The target was a DUF1617 family protein from Vagococcus.

Target sequence: MKISLKNSDLAPIVNLLNKTTAKGRAARAISRFHKIMMAKLSQFQEDEIDTFKEHCVLDENGEVIVSEGGTVTFLDGQTEAGVKAHNELKEEDNVIDLTEFKPFIEFLMNALENSESELNINEMDTLDNLLTKLEELRKEDK

Starting nanobody, numbered sequentially along the chain: DVQLQASGGGSVQAGGSLRLSCVASQNVFGNGLVGWYRQVPGSQRERVALIRREKEYYAGSVEGRFTISRDNAKNSIYLQMNNLKPEDSAVYYCRAIDGSIYWGQGTQVTVSS

The two are predicted to dock like this:
């Protein structure tokens, strides 16, 4: 039982889960799914750092120099390659094994659907995409 | 068993208007995430307009040309489509998420230049 998510989907999903309120088993389902998503997001963030180290100006300790505004400085001639590499990384799929999460899928879907939190357009897109993927996964298990 | 029936599609010239309707056999539009999607052959199904908790959300490509509405007394949602463009040509599907996901069968919209 596996779900496929792009690296660029991970942070929006984590943010959506942080805004989702629930009680009982639904709250536990959110908490467990959040941990799974956070593990993948952390790995993506490490991969982002590695990508920037290949293309960006580094300090004396080998760390990427990040400006006050959170931007990096590319090495001379590396901007196009670095941006392309980063975009490709964001589009990479994560195949996530949800076999142990199987008993919680319906509780997670109900929590997401019934949450009273206000969502903006991007958060609505994230919610809709996630619910669609979870429903497809539920149907395959039957 | 919930059934969603979409209707109101057809052929229209660019700049024209159509109004799509979707009626549900049970009350599934009042409390859930509901809306309209469209699919062009060879492409992924894309979101067009959604309602959640009385707030409306639209895809950028329909930029104030489309209006979604809901009539809970009739178990219905609607999509008013104005200033239609050839790129709006697609099969339009209604969807409701209310404990489960329910899809309509789709209605064809064809916009000629």
């Amino acid at each position: 039982m596996k779900i496929s998510l792009k690296n660029s989907d991970l942070a929006p999903i984590v943010n959506l889960l942080n805004k989702t309120t629930a009680k009982g088993r639904a709250a536990r389902a959110i908490s467990r799914f959040h941990k799974i998503m956070m593990a993948k997001l952390s790995q993506f963030q490490e991969d982002e750092i590695d990508t920037f180290k290949e293309h960006c100006v580094l300090d004396e300790n080998g760390e990427v120099i990040v400006s006050e505004g959170g931007t990096v400085t590319f090495l001379d001639g590396q901007t196009e390659a670095g941006v392309k590499a980063h975009n490709e990384l964001k589009e990479e799929d994560n195949v996530i094994d949800l076999t142990e999460f199987k008993p919680f899928i319906e509780f997670l879907m109900n929590a997401l659907e019934n949450s009273e939190s206000e969502l903006n357009i991007n958060e609505m897109d994230t919610l809709d995409n996630l619910l669609t993927k979870l429903e497809e996964l539920r149907k395959e298990d039957k | 068993d919930v059934q969603l029936q979409a209707s109101g599609g057809g052929s229209v010239q660019a700049g024209g208007s159509l109004r799509l309707s979707c009626v549900a056999s049970q009350n599934v539009f009042g409390n859930g995430l509901v809306g309209w999607y469209r699919q062009v052959p060879g492409s992924q199904r894309e979101r067009v307009a959604l309602i959640r908790r009385e707030k409306e959300y639209y895809a950028g490509s329909v930029e104030g040309r489309f209006t979604i509405s809901r009539d809970n007394a009739k178990n219905s949602i609607y999509l008013q489509m104005n200033n239609l463009k050839p790129e709006d040509s697609a099969v339009y599907y209604c969807r409701a998420i209310d404990g489960s996901i329910y899809w309509g069968q789709g209605t064809q919209v064809t916009v000629s230049s």

All structures and binding effects described here were predicted by computation, not measured.

In step 1, the binder mutation I97Q was predicted to diminish binding. In CDR3, I97 had rested against target E113 and L131, whereas the glutamine variant could not be placed reliably on the target. A polar amide probably suited the leucine's nonpolar surface less well. The starting design remained the incumbent, the best so far.

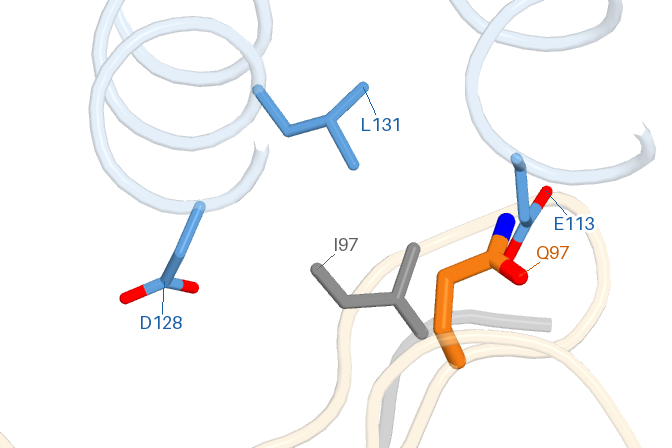
I97Q is overlaid on the earlier design's pose, with the old side chain gray, the new one orange and target E113, D128 and L131 blue. These views use one predicted model apiece and draw its polar contacts as dashes; the discussion ignores those that don't recur across predictions.

Step 2 introduced Y57W, which was also predicted to diminish binding and was discarded. The CDR2 tyrosine had hydrogen-bonded to the backbone of target L119 and lain against L119, N120, I121 and M124. No dependable complex emerged with tryptophan, perhaps because the larger ring fitted poorly and lacked the hydroxyl.

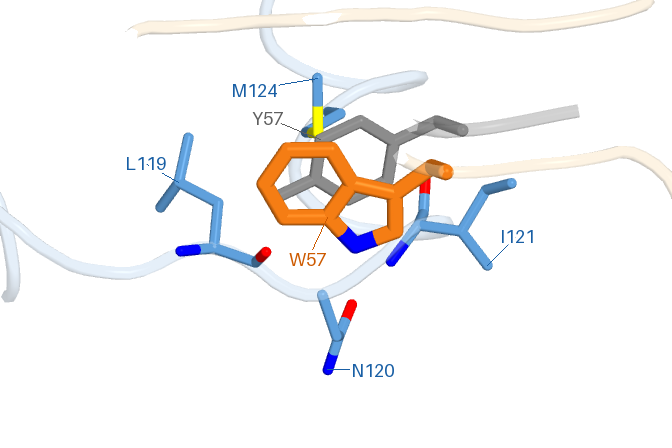
Y57W is shown with target L119, N120, I121 and M124.

S100N, in step 3, left predicted binding essentially unchanged. The CDR3 serine had only grazed target R138, and asparagine formed a hydrogen bond to it. That bond may have done little more than replace bonds to water. The incumbent kept S100.

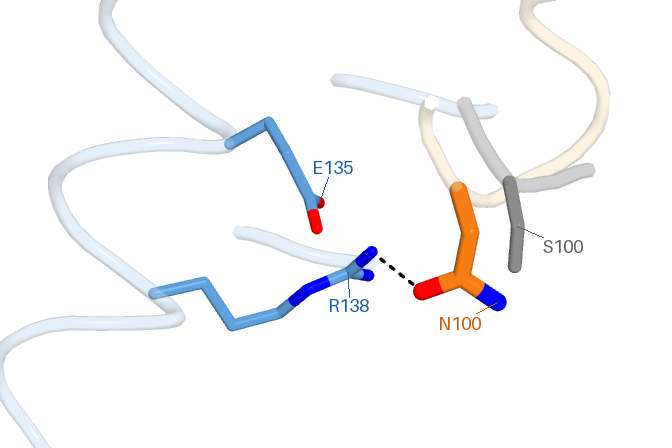
S100N is shown beside target E135 and R138.

Step 4 combined Y57W+I101K and was predicted to diminish binding. Binder Y57 had engaged target L119, N120, I121 and M124, and I101 in CDR3 had leaned on target T132 and E135, but the double mutant's placement was uncertain. Because Y57W had been unfavorable alone, the lysine's effect could not be judged. Neither mutation was kept.

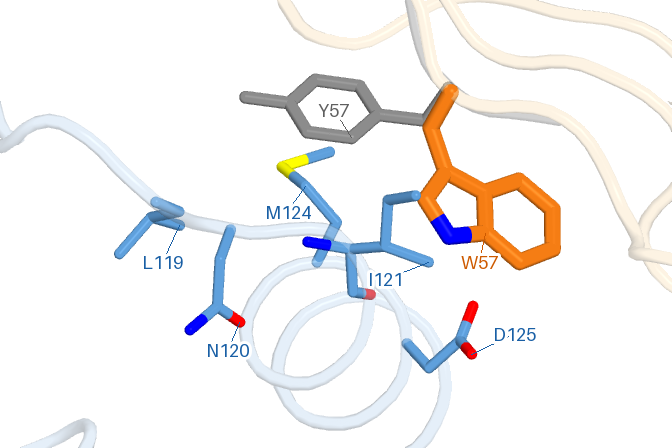
Y57W is overlaid on the earlier design's pose, near target L119, N120, I121, M124 and D125.

With R95Q in step 5, binding was predicted to diminish. The CDR3 arginine had formed a salt bridge with target D128 and a hydrogen bond with T132. Shorter and neutral, glutamine could not supply that charge pairing, which may explain why it gave no convincing complex. R95 stayed.

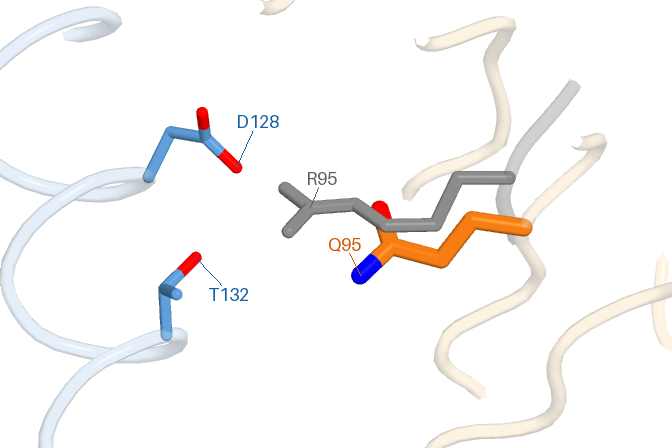
R95Q is shown with target D128 and T132.

Step 6, L50N, was predicted to diminish binding and was set aside. This CDR2 leucine had made only glancing contact with target M124, yet the asparagine variant had no well-defined binding mode. So light a contact did not readily explain the result, although the leucine may have helped maintain a nonpolar patch on the binder.

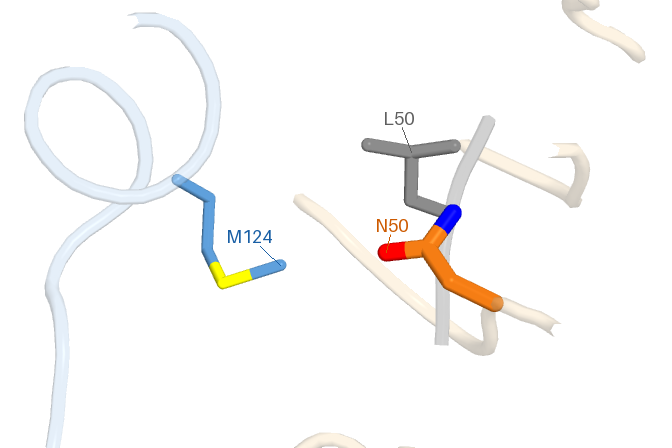
L50N is shown next to target M124.

The mutation in step 7, R52S, was predicted to diminish binding. From CDR2, arginine had hydrogen-bonded to the backbone of target S115 and S117 while lying against L119 and M124. Serine was probably too short to reach this loop and the adjoining helix, and the variant could not be positioned with confidence. The starting design was still the incumbent.

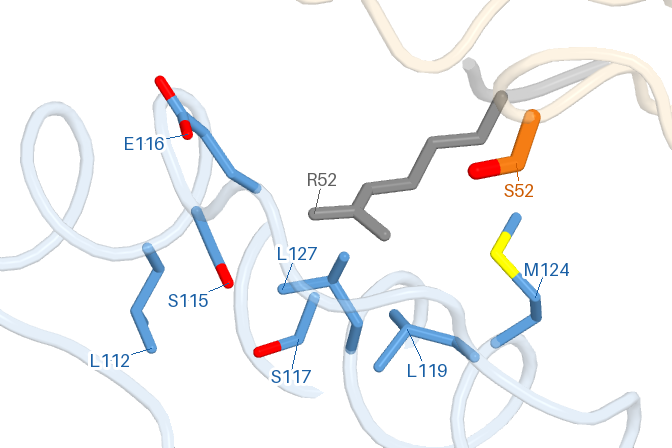
R52S is shown among target L112, S115, E116, S117, L119, M124 and L127.

In step 8, I97F was predicted to boost binding. Phenylalanine preserved the isoleucine's contacts with target E113 and L131 and also reached M109. Together with the glutamine result, this suggested that the helical surface here favored a large hydrophobic side chain. The I97F variant became the incumbent.

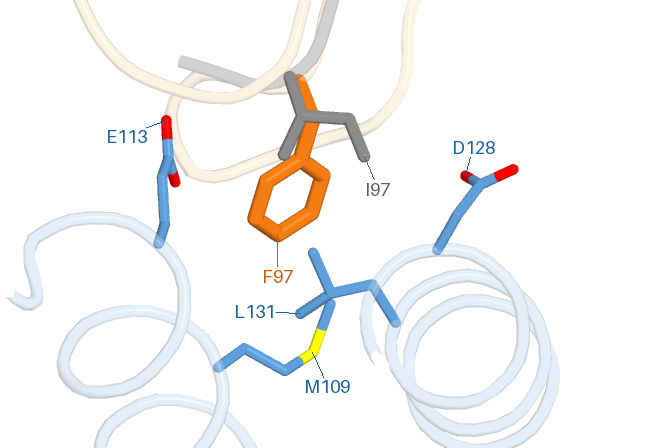
I97F is shown with target M109, E113, D128 and L131.

Adding I101M in step 9 was predicted to boost binding further. In the incumbent, I101 had packed only against target E135, while methionine covered both T132 and E135, possibly because its flexible chain followed the helix better. Elsewhere, binder L50 settled against target M124, binder Y37 lost its packing against target D128, and binder S100 lost a hydrogen bond to target R138. I101M was carried forward with I97F.

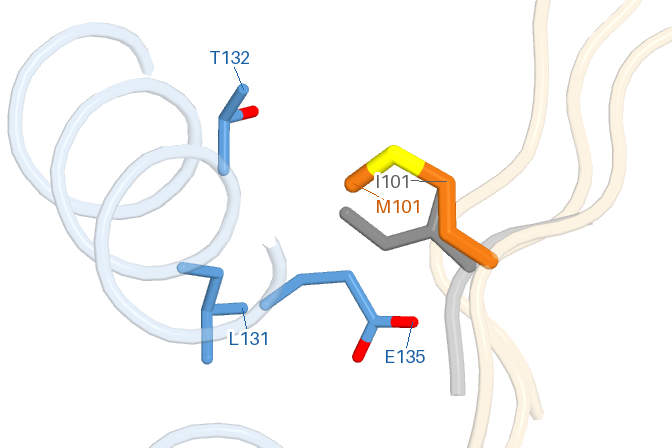
I101M is shown beside target L131, T132 and E135.

Step 10, K55T+R95N, was predicted to diminish binding sharply. Binder K55, in CDR2, had hydrogen-bonded to the backbone of target L119, and binder R95 had paired with target D128. The variant gave no trustworthy complex. Removing long, positive side chains from an acidic interface was a plausible cause, consistent with R95Q, but the two mutations' shares could not be separated. Both were dropped.

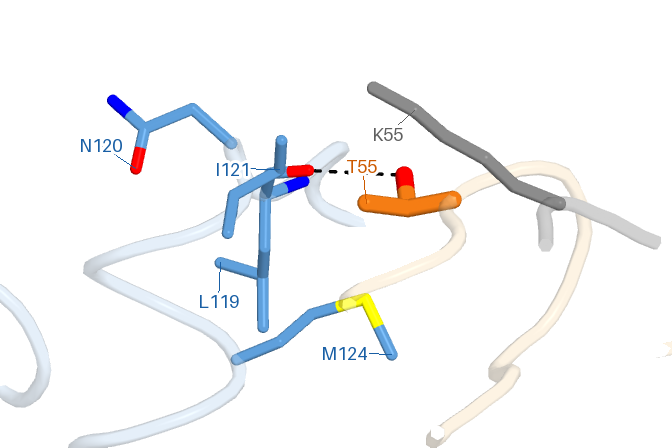
K55T is shown with target L119, N120, I121 and M124.

For L33Y+G99V in step 11, the prediction was diminished binding. In CDR1, L33 had contacted target M124 and D128, whereas tyrosine lay against M124, L127 and L131 and hydrogen-bonded to D128. In CDR3, the G99 backbone had hydrogen-bonded to target E113 and R138, and valine retained only the bond to E113. Binder R95 also gained a hydrogen bond to target T132. Crowding by tyrosine or loop strain from valine might have outweighed the added contacts, but neither mutation was tested alone. The incumbent was unchanged.

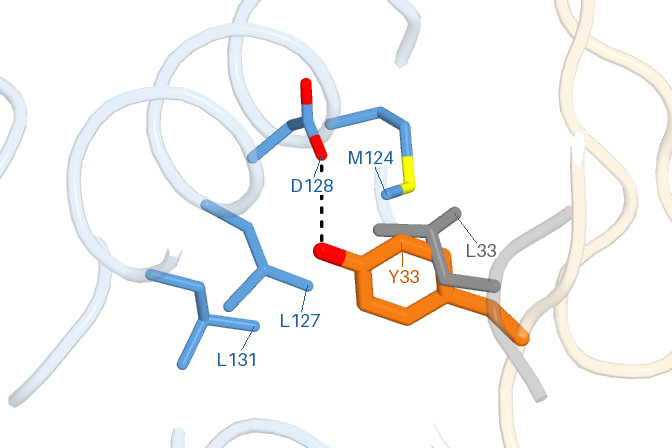
L33Y is shown near target M124, L127, D128 and L131.

Step 12 brought L33Q+R53Y, which was predicted to diminish binding greatly and was not retained. Binder L33 had sat against target M124 and D128, and R53 in CDR2 against target E116. The variant's position was too uncertain to assign new contacts. Either lost hydrophobicity near the methionine or lost positive charge near the glutamate could have contributed.

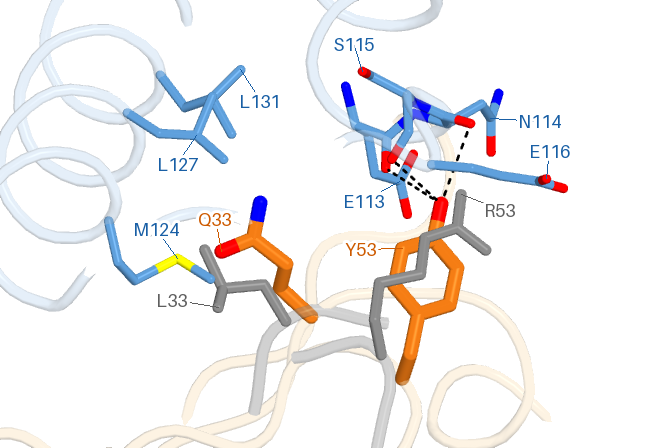
L33Q+R53Y is shown with target E113, N114, S115, E116, M124, L127 and L131.

D98K, in step 13, was predicted to boost binding. The CDR3 aspartate had held a negative charge close to target E113. Lysine only brushed that glutamate, so the gain probably reflected relief of repulsion and a better charge match more than direct contact. D98K joined I97F and I101M in the incumbent.

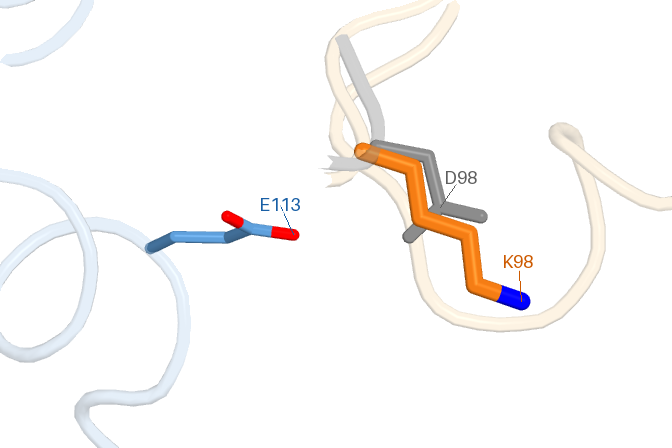
D98K is shown beside target E113.

In step 14, R52Y was predicted to diminish binding. The incumbent's arginine had hydrogen-bonded to the backbone of target S115 and S117 and packed against L119 and L127. Tyrosine bonded instead to the backbone of target L112 and S115 and added M124 to the packing. These contacts apparently did not make up for arginine's charge and its hold on the loop, and R52 was retained.

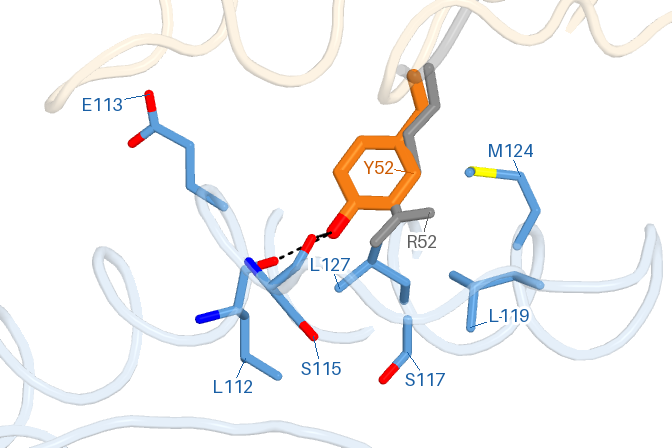
R52Y is shown among target L112, E113, S115, S117, L119, M124 and L127.

With R52H in step 15, predicted binding diminished steeply. Histidine exchanged the arginine's contacts for a hydrogen bond to the backbone of target E113 and packing against M124, no longer engaging the loop at S115, S117 or L119. The serine, tyrosine and histidine results all pointed to a need for a long, positively charged hydrogen-bond donor here. The incumbent stood.

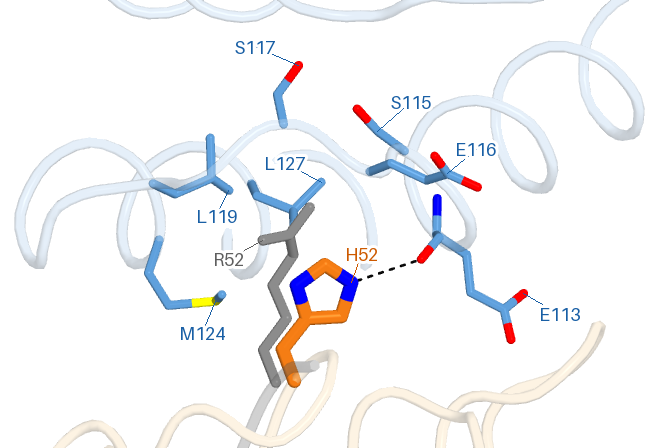
R52H is shown with target E113, S115, E116, S117, L119, M124 and L127.

Step 16, L50F, made no appreciable difference to predicted binding. Leucine and phenylalanine both rested on target M124 and D128, so the ring found no new partner. Given the earlier asparagine result, nonpolar character seemed to matter more here than exact shape. The incumbent kept L50.

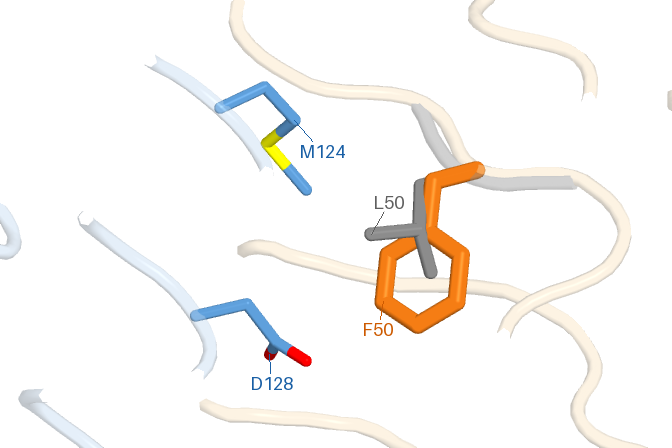
L50F is shown next to target M124 and D128.

In step 17, L33I+Y58F was predicted to boost binding. Binder L33 had lightly touched target M124, D128 and L131, and isoleucine made similarly faint contact with M124, L127 and L131. At binder position 58 in CDR2, both aromatic rings merely skimmed target I121. These marginal contacts did not explain the gain, and neither mutation could be credited alone. Both entered the incumbent.

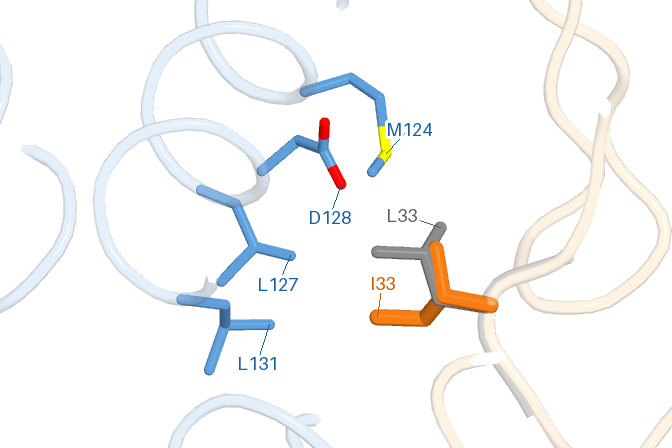
L33I is shown near target M124, L127, D128 and L131.

The best design overall carried L33I+Y58F+I97F+D98K+I101M. It was predicted to bind far better than the starting nanobody, and its interface was modelled with confidence.

Final sequence: DVQLQASGGGSVQAGGSLRLSCVASQNVFGNGIVGWYRQVPGSQRERVALIRREKEYFAGSVEGRFTISRDNAKNSIYLQMNNLKPEDSAVYYCRAFKGSMYWGQGTQVTVSS

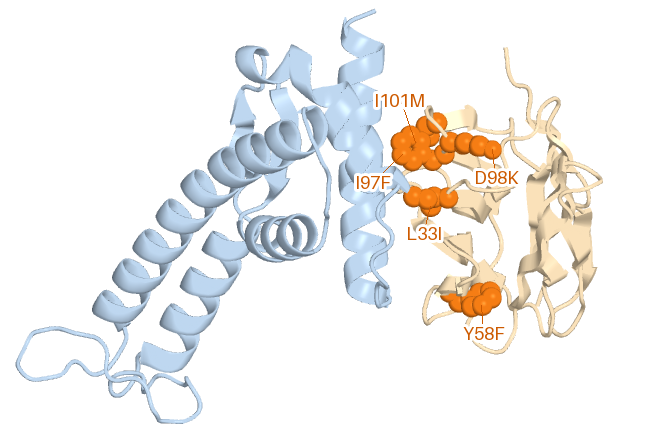
The whole final complex is shown with the target pale blue, the binder pale orange and the side chains that differ from the start as orange spheres.

Overall, the predictions favored a binder that met this target's acidic residues with positive charge and its helical surfaces with hydrophobic side chains. In the binder's framework, which was never varied, R47 formed salt bridges with target D125 and D128, and Y37 hydrogen-bonded to D128. Binder R95 also paired with target D128, and binder K55 with target E118, while binder R53 lay against target E116. The backbone of the target loop from S115 to L119 was held by binder R52, K55 and Y57, with arginine at 52 and tyrosine at 57 preferred to every replacement tried.

In CDR3, the predictions favored phenylalanine at 97 against target M109 and L131, methionine at 101 against target T132 and E135, and lysine over aspartate at 98, near target E113. Binder position 50 accepted either leucine or phenylalanine, and I33 and F58 were supported only as a pair. The predictions argued against polar amides at binder positions 50 and 97, tryptophan at 57, and shorter, neutral substitutes for R52 or R95. Changes to binder R53, K55 and G99, and tyrosine or glutamine at 33, appeared only in unfavorable double mutants, so the case against each was weaker.